# A minibinder against a bacterial DUF433 protein

The target is a bacterial protein containing a DUF433 domain.

Target sequence: MSTDKTKAKSWVQTSAGVCGGEPCIRNTRHTVSGLVEWKKLGLSDDRILEHHPDLTLADLEVAWAYYASHREDIERALQDLEDI

Starting binder, 93 residues: NPLKEAKEIIKRGMKRLKEFLKRVIRKILGDNKNALEDLEVYYEDEIQKALVLVEQAFEKGKLSEEEVAEILKRASKRLIAMVRRIIRSALNQ

A model of the two together, with the target as the first chain:
């Protein structure tokens, strides 16, 4: 019961002082914008998961859904990294 | 082995930058555990992405000193920007 509530539950957290205030997957420090960048490298989800052993496929699916519904915010976060 | 040399250049450059950025965080925010942990996670993520880019360039026959320098420069700028974000977020609480 509790495992299902914490494991693949579709949540994205934004907390001041954590992840630079960016949306992160569950209680991890993996930002949605960071995962979107992994996807932009052209890697499959399985290859992305190899680099993120604390994440599951359900976590990536949540990240992609969040990106689809918050595209402008995520793209702005990524563009801010390029403006240095 | 050019692939191995390229990866070592990336790792060394990024580690030096991380140690510098840790000092910057400590100077501005003190021993802020969340900020220092965020830096470690961002650092590892940027290294792994840079190594994938090096591998992709090598597989395409495009690995060169110029390509390695560009990959390292991009990864470095991104880590710096991430630290600016960390600091801004911590100060805006």
């Amino acid at each position: 019961m509790s495992t299902d509530k914490t494991k693949a539950k579709s949540w994205v957290q934004t907390s001041a002082g954590v992840c630079g205030g960016e949306p992160c997957i569950r209680n991890t420090r993996h930002t949605v914008s960071g995962l979107v960048e992994w996807k932009k490298l052209g890697l499959s989800d399985d290859r992305i998961l190899e680099h993120h052993p604390d994440l599951t496929l359900a976590d990536l699916e949540v990240a992609w859904a969040y990106y689809a519904s918050h595209r402008e915010d995520i793209e702005r976060a990524l563009q801010d990294l390029e403006d240095i | 082995n050019p692939l191995k040399e390229a990866k070592e250049i990336i790792k060394r450059g990024m580690k030096r930058l991380k140690e510098f950025l840790k000092r910057v965080i400590r100077k501005i925010l003190g021993d802020n555990k969340n900020a220092l942990e965020d830096l470690e996670v961002y650092y590892e993520d940027e290294i792994q992405k840079a190594l994938v880019l090096v591998e992709q360039a090598f597989e395409k026959g495009k690995l060169s000193e110029e390509e390695v320098a560009e990959i390292l420069k991009r990864a470095s700028k991104r880590l710096i920007a991430m630290v600016r974000r960390i600091i801004r977020s911590a100060l805006n609480q």

The site combines a glycine-rich loop from A16 to E22, a loop bearing R29, and a helical surface that includes E37, W38, L41 and L81. The binder meets it mainly with its second and third helices. All structures here are computer models, and every effect on binding is predicted from them rather than measured.

Each mutant is made from, and compared with, the best design so far, called the incumbent. Edits always refer to the binder, and the target's residues are identified as such below.

1. With E37->A, Q48->L and S89->D, binding to the target probably stays about the same. Binder position 37, on the second helix, gives up a salt bridge to target R29 but still lies against it. Leucine at 48 rests on target W38, as glutamine did. On the third helix, D89 keeps serine's contact with target G20 and adds a hydrogen bond to the backbone of target G17. Gains and losses may cancel, and the starting design remains the incumbent.

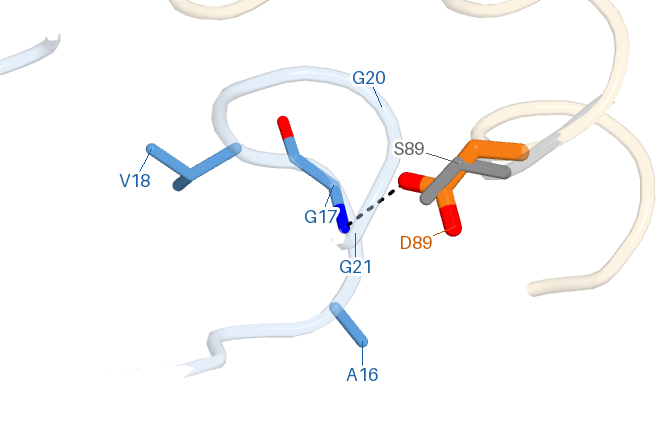
The S89->D edit beside target A16, G17, V18, G20 and G21, with the old side chain gray, the new one orange and the target's residues blue. These views use one predicted model apiece and draw its polar contacts as dashes; the text counts only contacts that most of the models share.

2. Following E37->A, Y42->E and S89->D, the binder is predicted to hold the target more tightly. Positions 37 and 89 behave as before. Binder Y42 lay against target C19 and hydrogen-bonded to its backbone, whereas glutamate only grazes target R29 and T31. Binder E46 also ceases to crowd the like charge of target E37. Comparison with mutant 1 suggests that Y42->E helps or that Q48->L masked a gain. All three edits pass into the new incumbent.

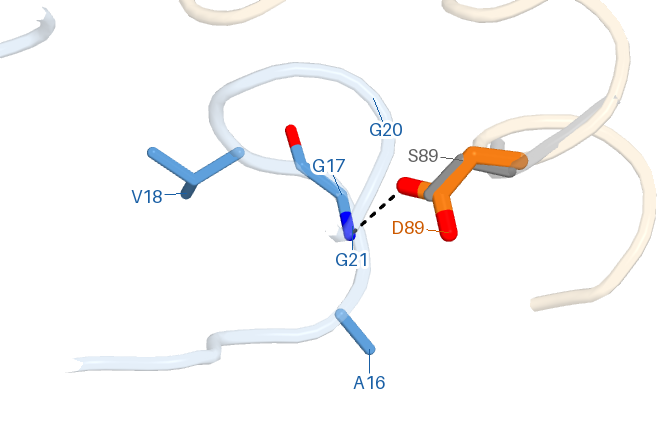
The S89->D edit with target A16, G17, V18, G20 and G21.

3. For N34->D with R78->K, the forecast is that binding holds steady. Binder position 34 keeps its backbone hydrogen bond to target R29, while its other hydrogen bond to that arginine becomes a salt bridge. Lysine at 78, on the third helix, preserves arginine's salt bridges to target E37 and E82, although binder E46 again approaches target E37. Charge pairing largely survives, which may explain the tie. Neither edit is kept.

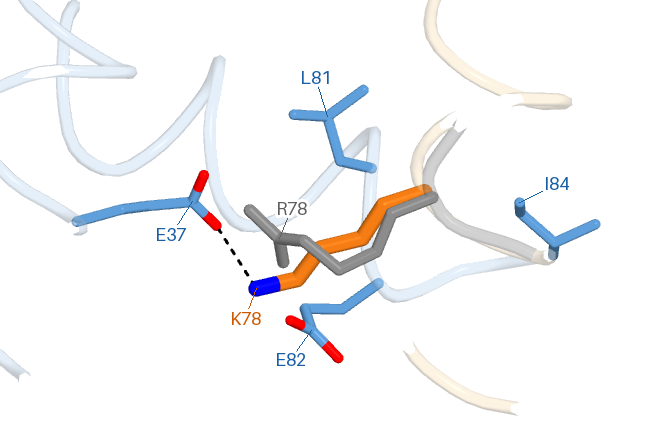
The R78->K edit with target E37, L81, E82 and I84.

4. For the E46->F variant, binding probably improves. The glutamate, on the second helix, had no lasting target contact, while phenylalanine reaches target L81. Binder R78 also settles against that leucine, and binder K49 gains a hydrogen bond to the backbone of target G34, though binder D45 loses one to target H52. The likely benefit is nonpolar contact, together with removal of an acid near target E37. This mutant becomes the incumbent.

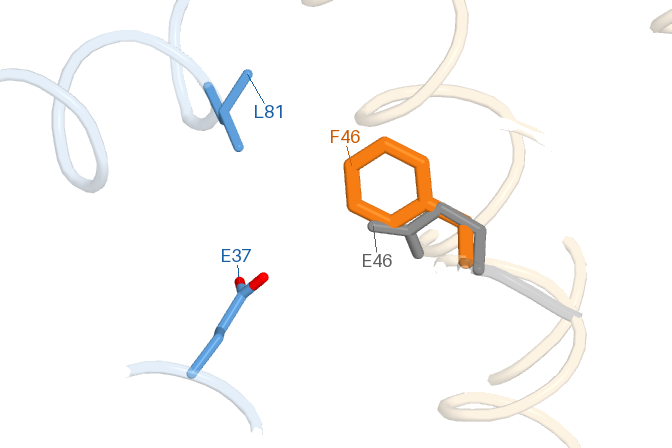
The E46->F edit with target E37 and L81.

5. After R78->T, R85->Y and Q93->M, the binder is expected to bind far less tightly. Threonine at 78 cannot replace the salt bridges to target E37 and E82. Tyrosine at 85 lies against target C19, G20 and E22, but reduces a salt bridge with E22 to a hydrogen bond and loses a bond to the backbone of target A77. Methionine at the binder's tip leaves target A16. The whole binder shifts, and its N34 and A37 release target R29. Removing two positive charges from an acidic surface is a plausible cause, and the incumbent stands.

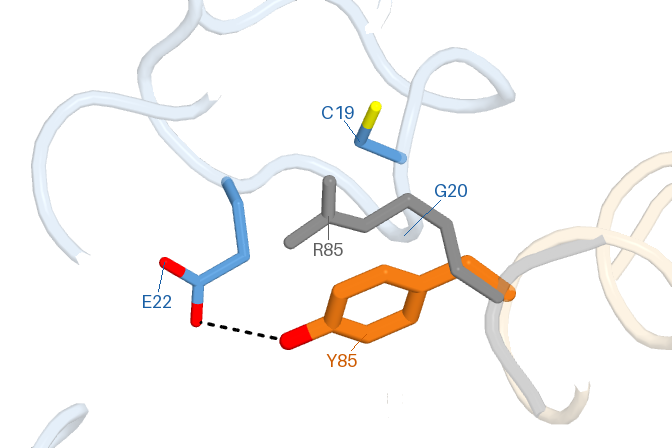
The R85->Y edit with target C19, G20 and E22, the old binder superimposed on the new pose.

6. The prediction for V41->F is little change in binding. Valine on the second helix touches target R29, and the larger ring extends to target H30 as well. Meanwhile binder N34 and A37 lose their contacts with target R29, so the added bulk seems to trade one set of contacts for another. Valine stays.

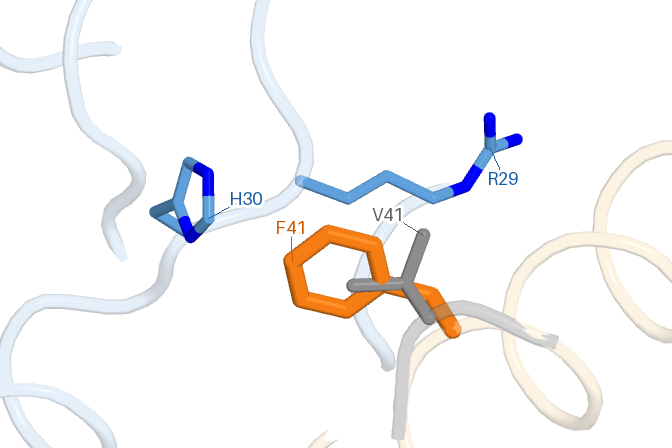
The V41->F edit with target R29 and H30.

7. With D38->S and R78->W, binding probably deteriorates sharply. Serine at 38, on the second helix, still bonds to the backbone of target C19, but offers target R29 a hydrogen bond in place of a salt bridge. Tryptophan at 78 keeps contact with target L81 and hydrogen-bonds to target E82, yet forfeits both of arginine's salt bridges. Neutral hydrogen bonds appear to be poor substitutes for these ion pairs, though the two edits cannot be judged separately. Both are discarded.

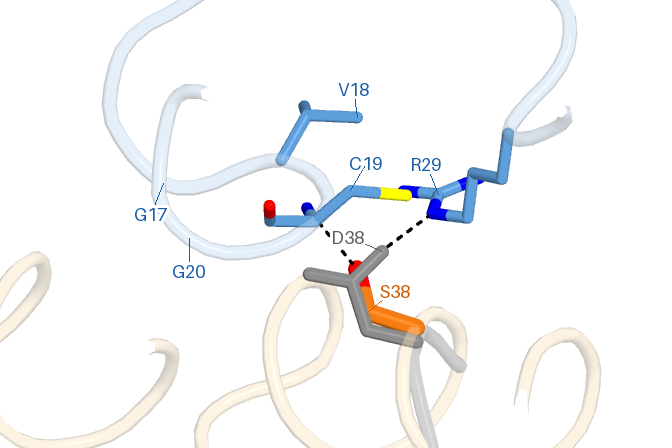
The D38->S edit with target G17, V18, C19, G20 and R29.

8. Following I25->V, the binder should bind about as tightly as the incumbent. The position lies on the first helix, and neither side chain makes a lasting contact with the target. Trimming one methylene there leaves the interface as it was, and the edit is not retained.

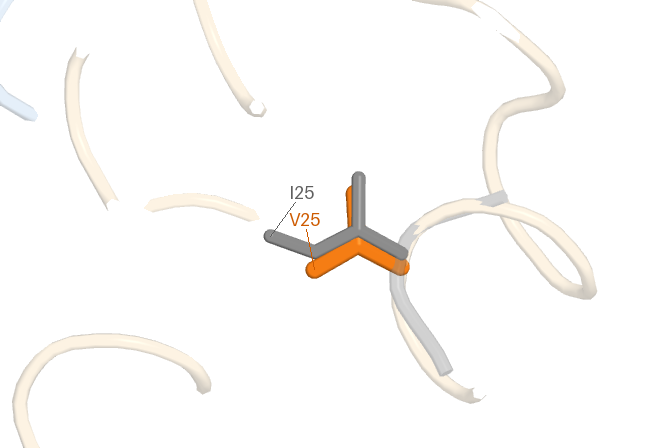
The I25->V edit, with no target residue near enough to be drawn.

9. For Q48->L, F58->A and R78->M, the computed result is that binding deteriorates. Leucine at 48 still touches target W38 but cannot make the hydrogen bond to target H51 that glutamine shows here. Binder position 58 contacts the target in neither form, though losing a ring could affect the binder's own packing. Methionine at 78 merely brushes target E37 and L81 and forms no salt bridges. Lost charge at 78 is again a suspect, and the incumbent is unchanged.

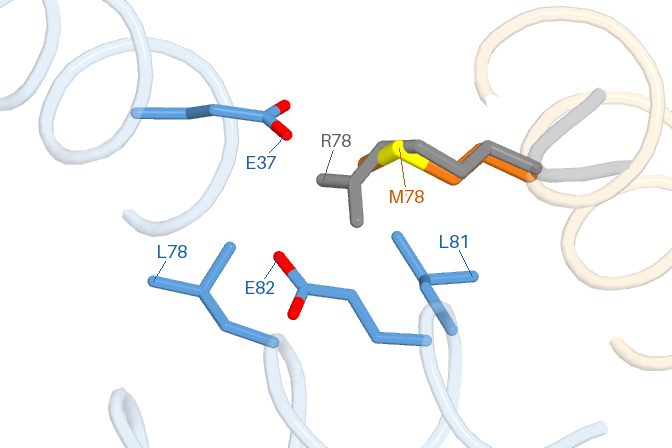
The R78->M edit with target E37, L78, L81 and E82.

10. For the variant carrying E5->R and Y43->A, binding probably improves. Position 5 is on the first helix and position 43 on the second, and neither has a lasting target contact before or after. The only addition is that binder N34 now touches target V18. The contacts do not explain the gain, which might reflect overall charge or the way the helices settle. Both edits enter the new incumbent.

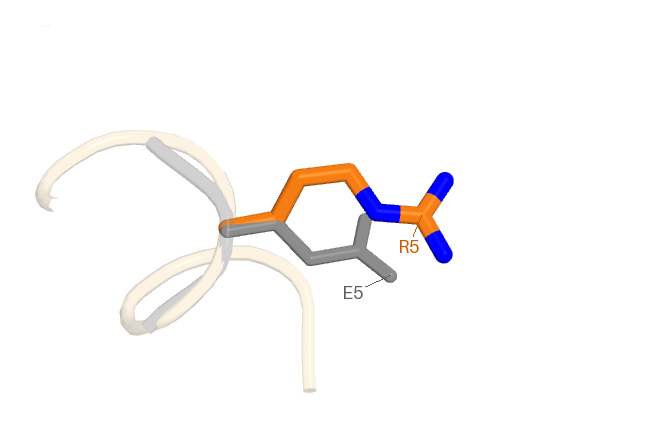
The E5->R edit, with no target residue near enough to be drawn.

11. With E42->S, the binder is predicted to bind about as tightly as before. Glutamate only skims target T31, and serine makes no lasting contact. Elsewhere binder R85 gains contact with target G20, while binder K49 lies less closely against target E37. The tie suggests that any benefit of Y42->E did not depend on the negative charge. E42 stays.

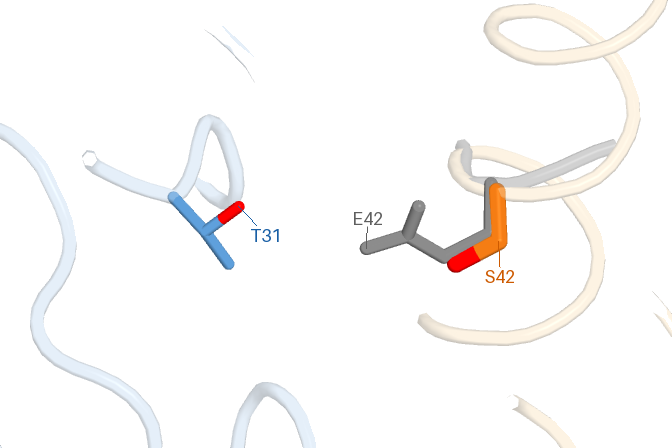
The E42->S edit with target T31.

12. For A37->E, F46->E and D89->S, which restore three starting residues, the forecast is weaker binding. Binder E37 touches target R29 without recovering its salt bridge. Serine at 89 matches aspartate's hydrogen bonds to the backbone of target G17 and G21. At 46, a ring now only lightly touching target E37 and L81 gives way to an acid close to target E37, and binder K49 loses its bond to target G34. Repulsion at 46 would agree with mutant 4, but is not isolated here. The incumbent stands.

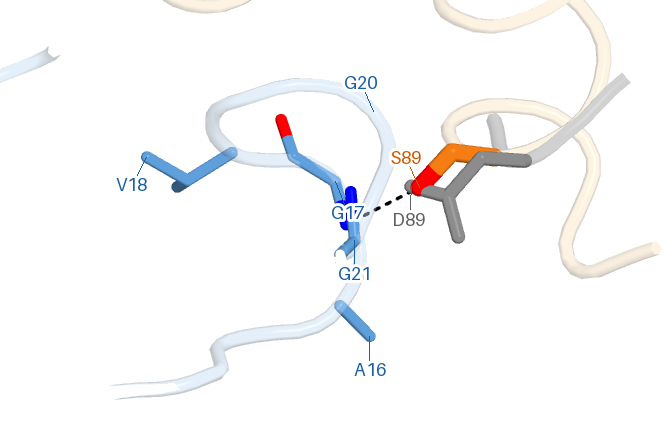
The D89->S edit with target A16, G17, V18, G20 and G21.

13. With D38->M, D45->Y and D89->N, binding probably falls steeply. Methionine at 38 rests on target C19 and R29 but loses the hydrogen bond and salt bridge to them. Tyrosine at 45 keeps a hydrogen bond to target W38, adds bonds to the backbone of target G34 and L35, and reaches target H52. Asparagine at 89 bonds to the backbone of target G20 instead of G17 and G21. The tyrosine's richer contacts apparently cannot offset the disturbance along the target's loops, or its bulk may be part of the problem. None of the edits is kept.

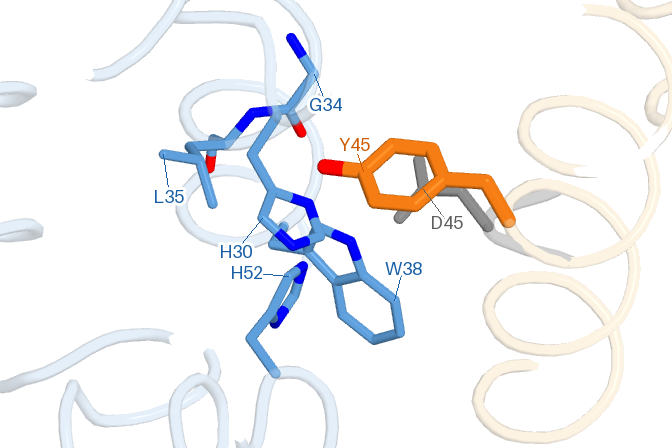
The D45->Y edit with target H30, G34, L35, W38 and H52.

14. Following K49->E and D89->I, the binder is expected to bind much less tightly. Glutamate at 49, on the second helix, still lies against target W38 and L41, but loses the bond to target G34 and turns a salt bridge with target E37 into a meeting of like charges. Isoleucine at 89 touches target G20 without hydrogen-bonding to the loop. Both changes plausibly cost affinity, and both are dropped.

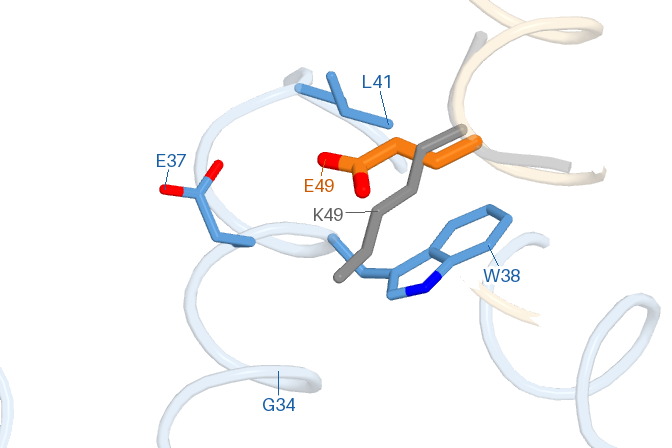
The K49->E edit with target G34, E37, W38 and L41.

15. The prediction for D89->L alone is that binding deteriorates. Leucine keeps the contact with target G20 but loses the hydrogen bonds to target G17 and G21, and binder R85 loses its bond to the backbone of target A77. A glycine-rich loop exposes backbone groups that a hydrocarbon side chain cannot satisfy, which probably explains the loss. Aspartate stays.

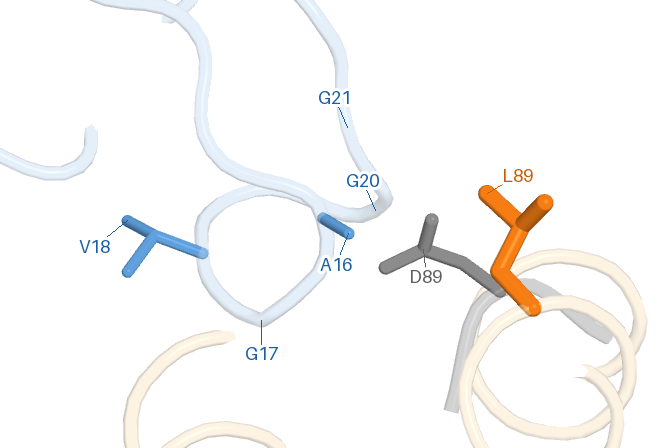
The D89->L edit with target A16, G17, V18, G20 and G21.

16. For the Q93->E variant, binding probably persists unchanged. The binder's last residue touches target A16 in either form, and the added charge finds no partner. The edit is not adopted.

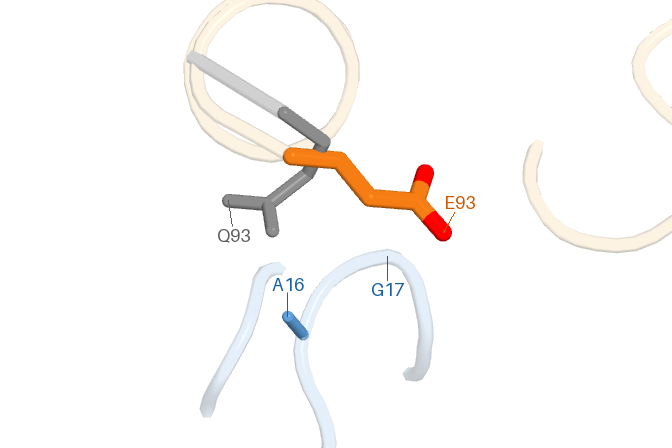
The Q93->E edit with target A16 and G17.

17. After D38->N, K49->R and Q56->M, the binder is predicted to bind less tightly. Asparagine at 38 bonds to the backbone of target V18 instead of C19, and only hydrogen-bonds to target R29. Arginine at 49 preserves the salt bridge to target E37 but not the bond to target G34. Methionine at 56, further along the second helix, loses a hydrogen bond to the backbone of target L41. Each edit gives up a polar interaction, so no single cause can be assigned, and the incumbent stands.

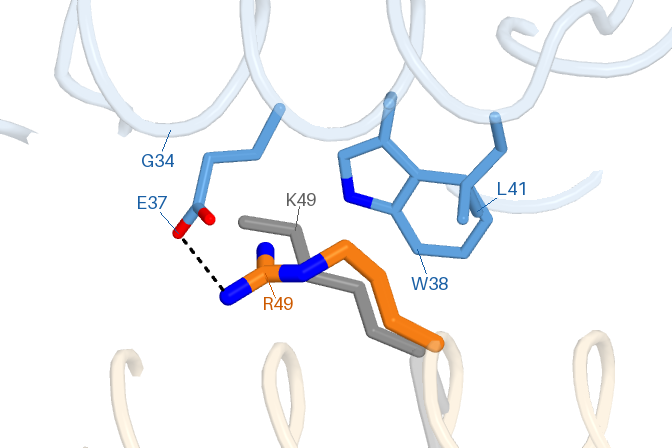
The K49->R edit with target G34, E37, W38 and L41.

The best design overall is mutant 10, which carries E5->R, E37->A, Y42->E, Y43->A, E46->F and S89->D. It is predicted to bind far better than the starting design, and its interface is modelled with confidence.

Final binder: NPLKRAKEIIKRGMKRLKEFLKRVIRKILGDNKNALADLEVEAEDFIQKALVLVEQAFEKGKLSEEEVAEILKRASKRLIAMVRRIIRDALNQ

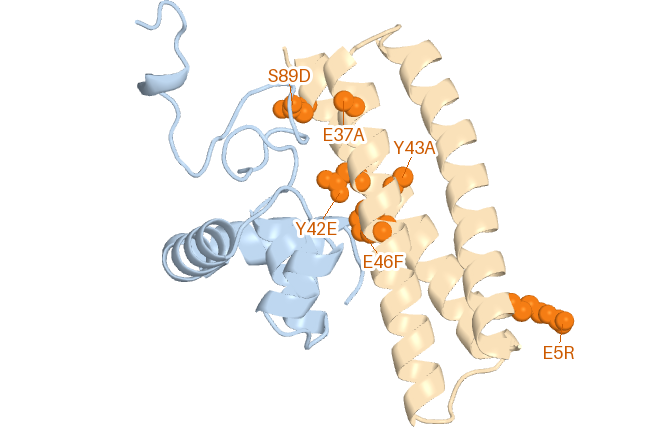
The final complex, with the target pale blue, the binder pale orange and the side chains that differ from the start shown as orange spheres.

The predictions favor a binder that answers this target's charges. That means aspartate at binder position 38 for target R29, lysine at 49 and arginine or lysine at 78 for the acidic patch around target E37, and arginine at 85 for target E22. Every mutant that removes one of these charges is predicted to bind worse, although each also carries other edits.

Single edits give firmer evidence at two binder positions. At 46, phenylalanine is favored over an acid, even though its contact with target L81 is marginal in the final model. At 89, aspartate is favored over leucine, apparently because the target's glycine-rich loop needs a small hydrogen-bonding partner, a role serine can also fill.

Nonpolar binder residues complete the modelled interface, with V52 on target W38, L53 on target L41, and A81 and M82 on target L81, though none is varied here. Binder positions 25, 41, 42 and 93 tolerate the single changes tried. The predictions argue against acids near target E37, hydrocarbon side chains facing the loop's backbone, and the exchange of salt bridges for neutral contacts.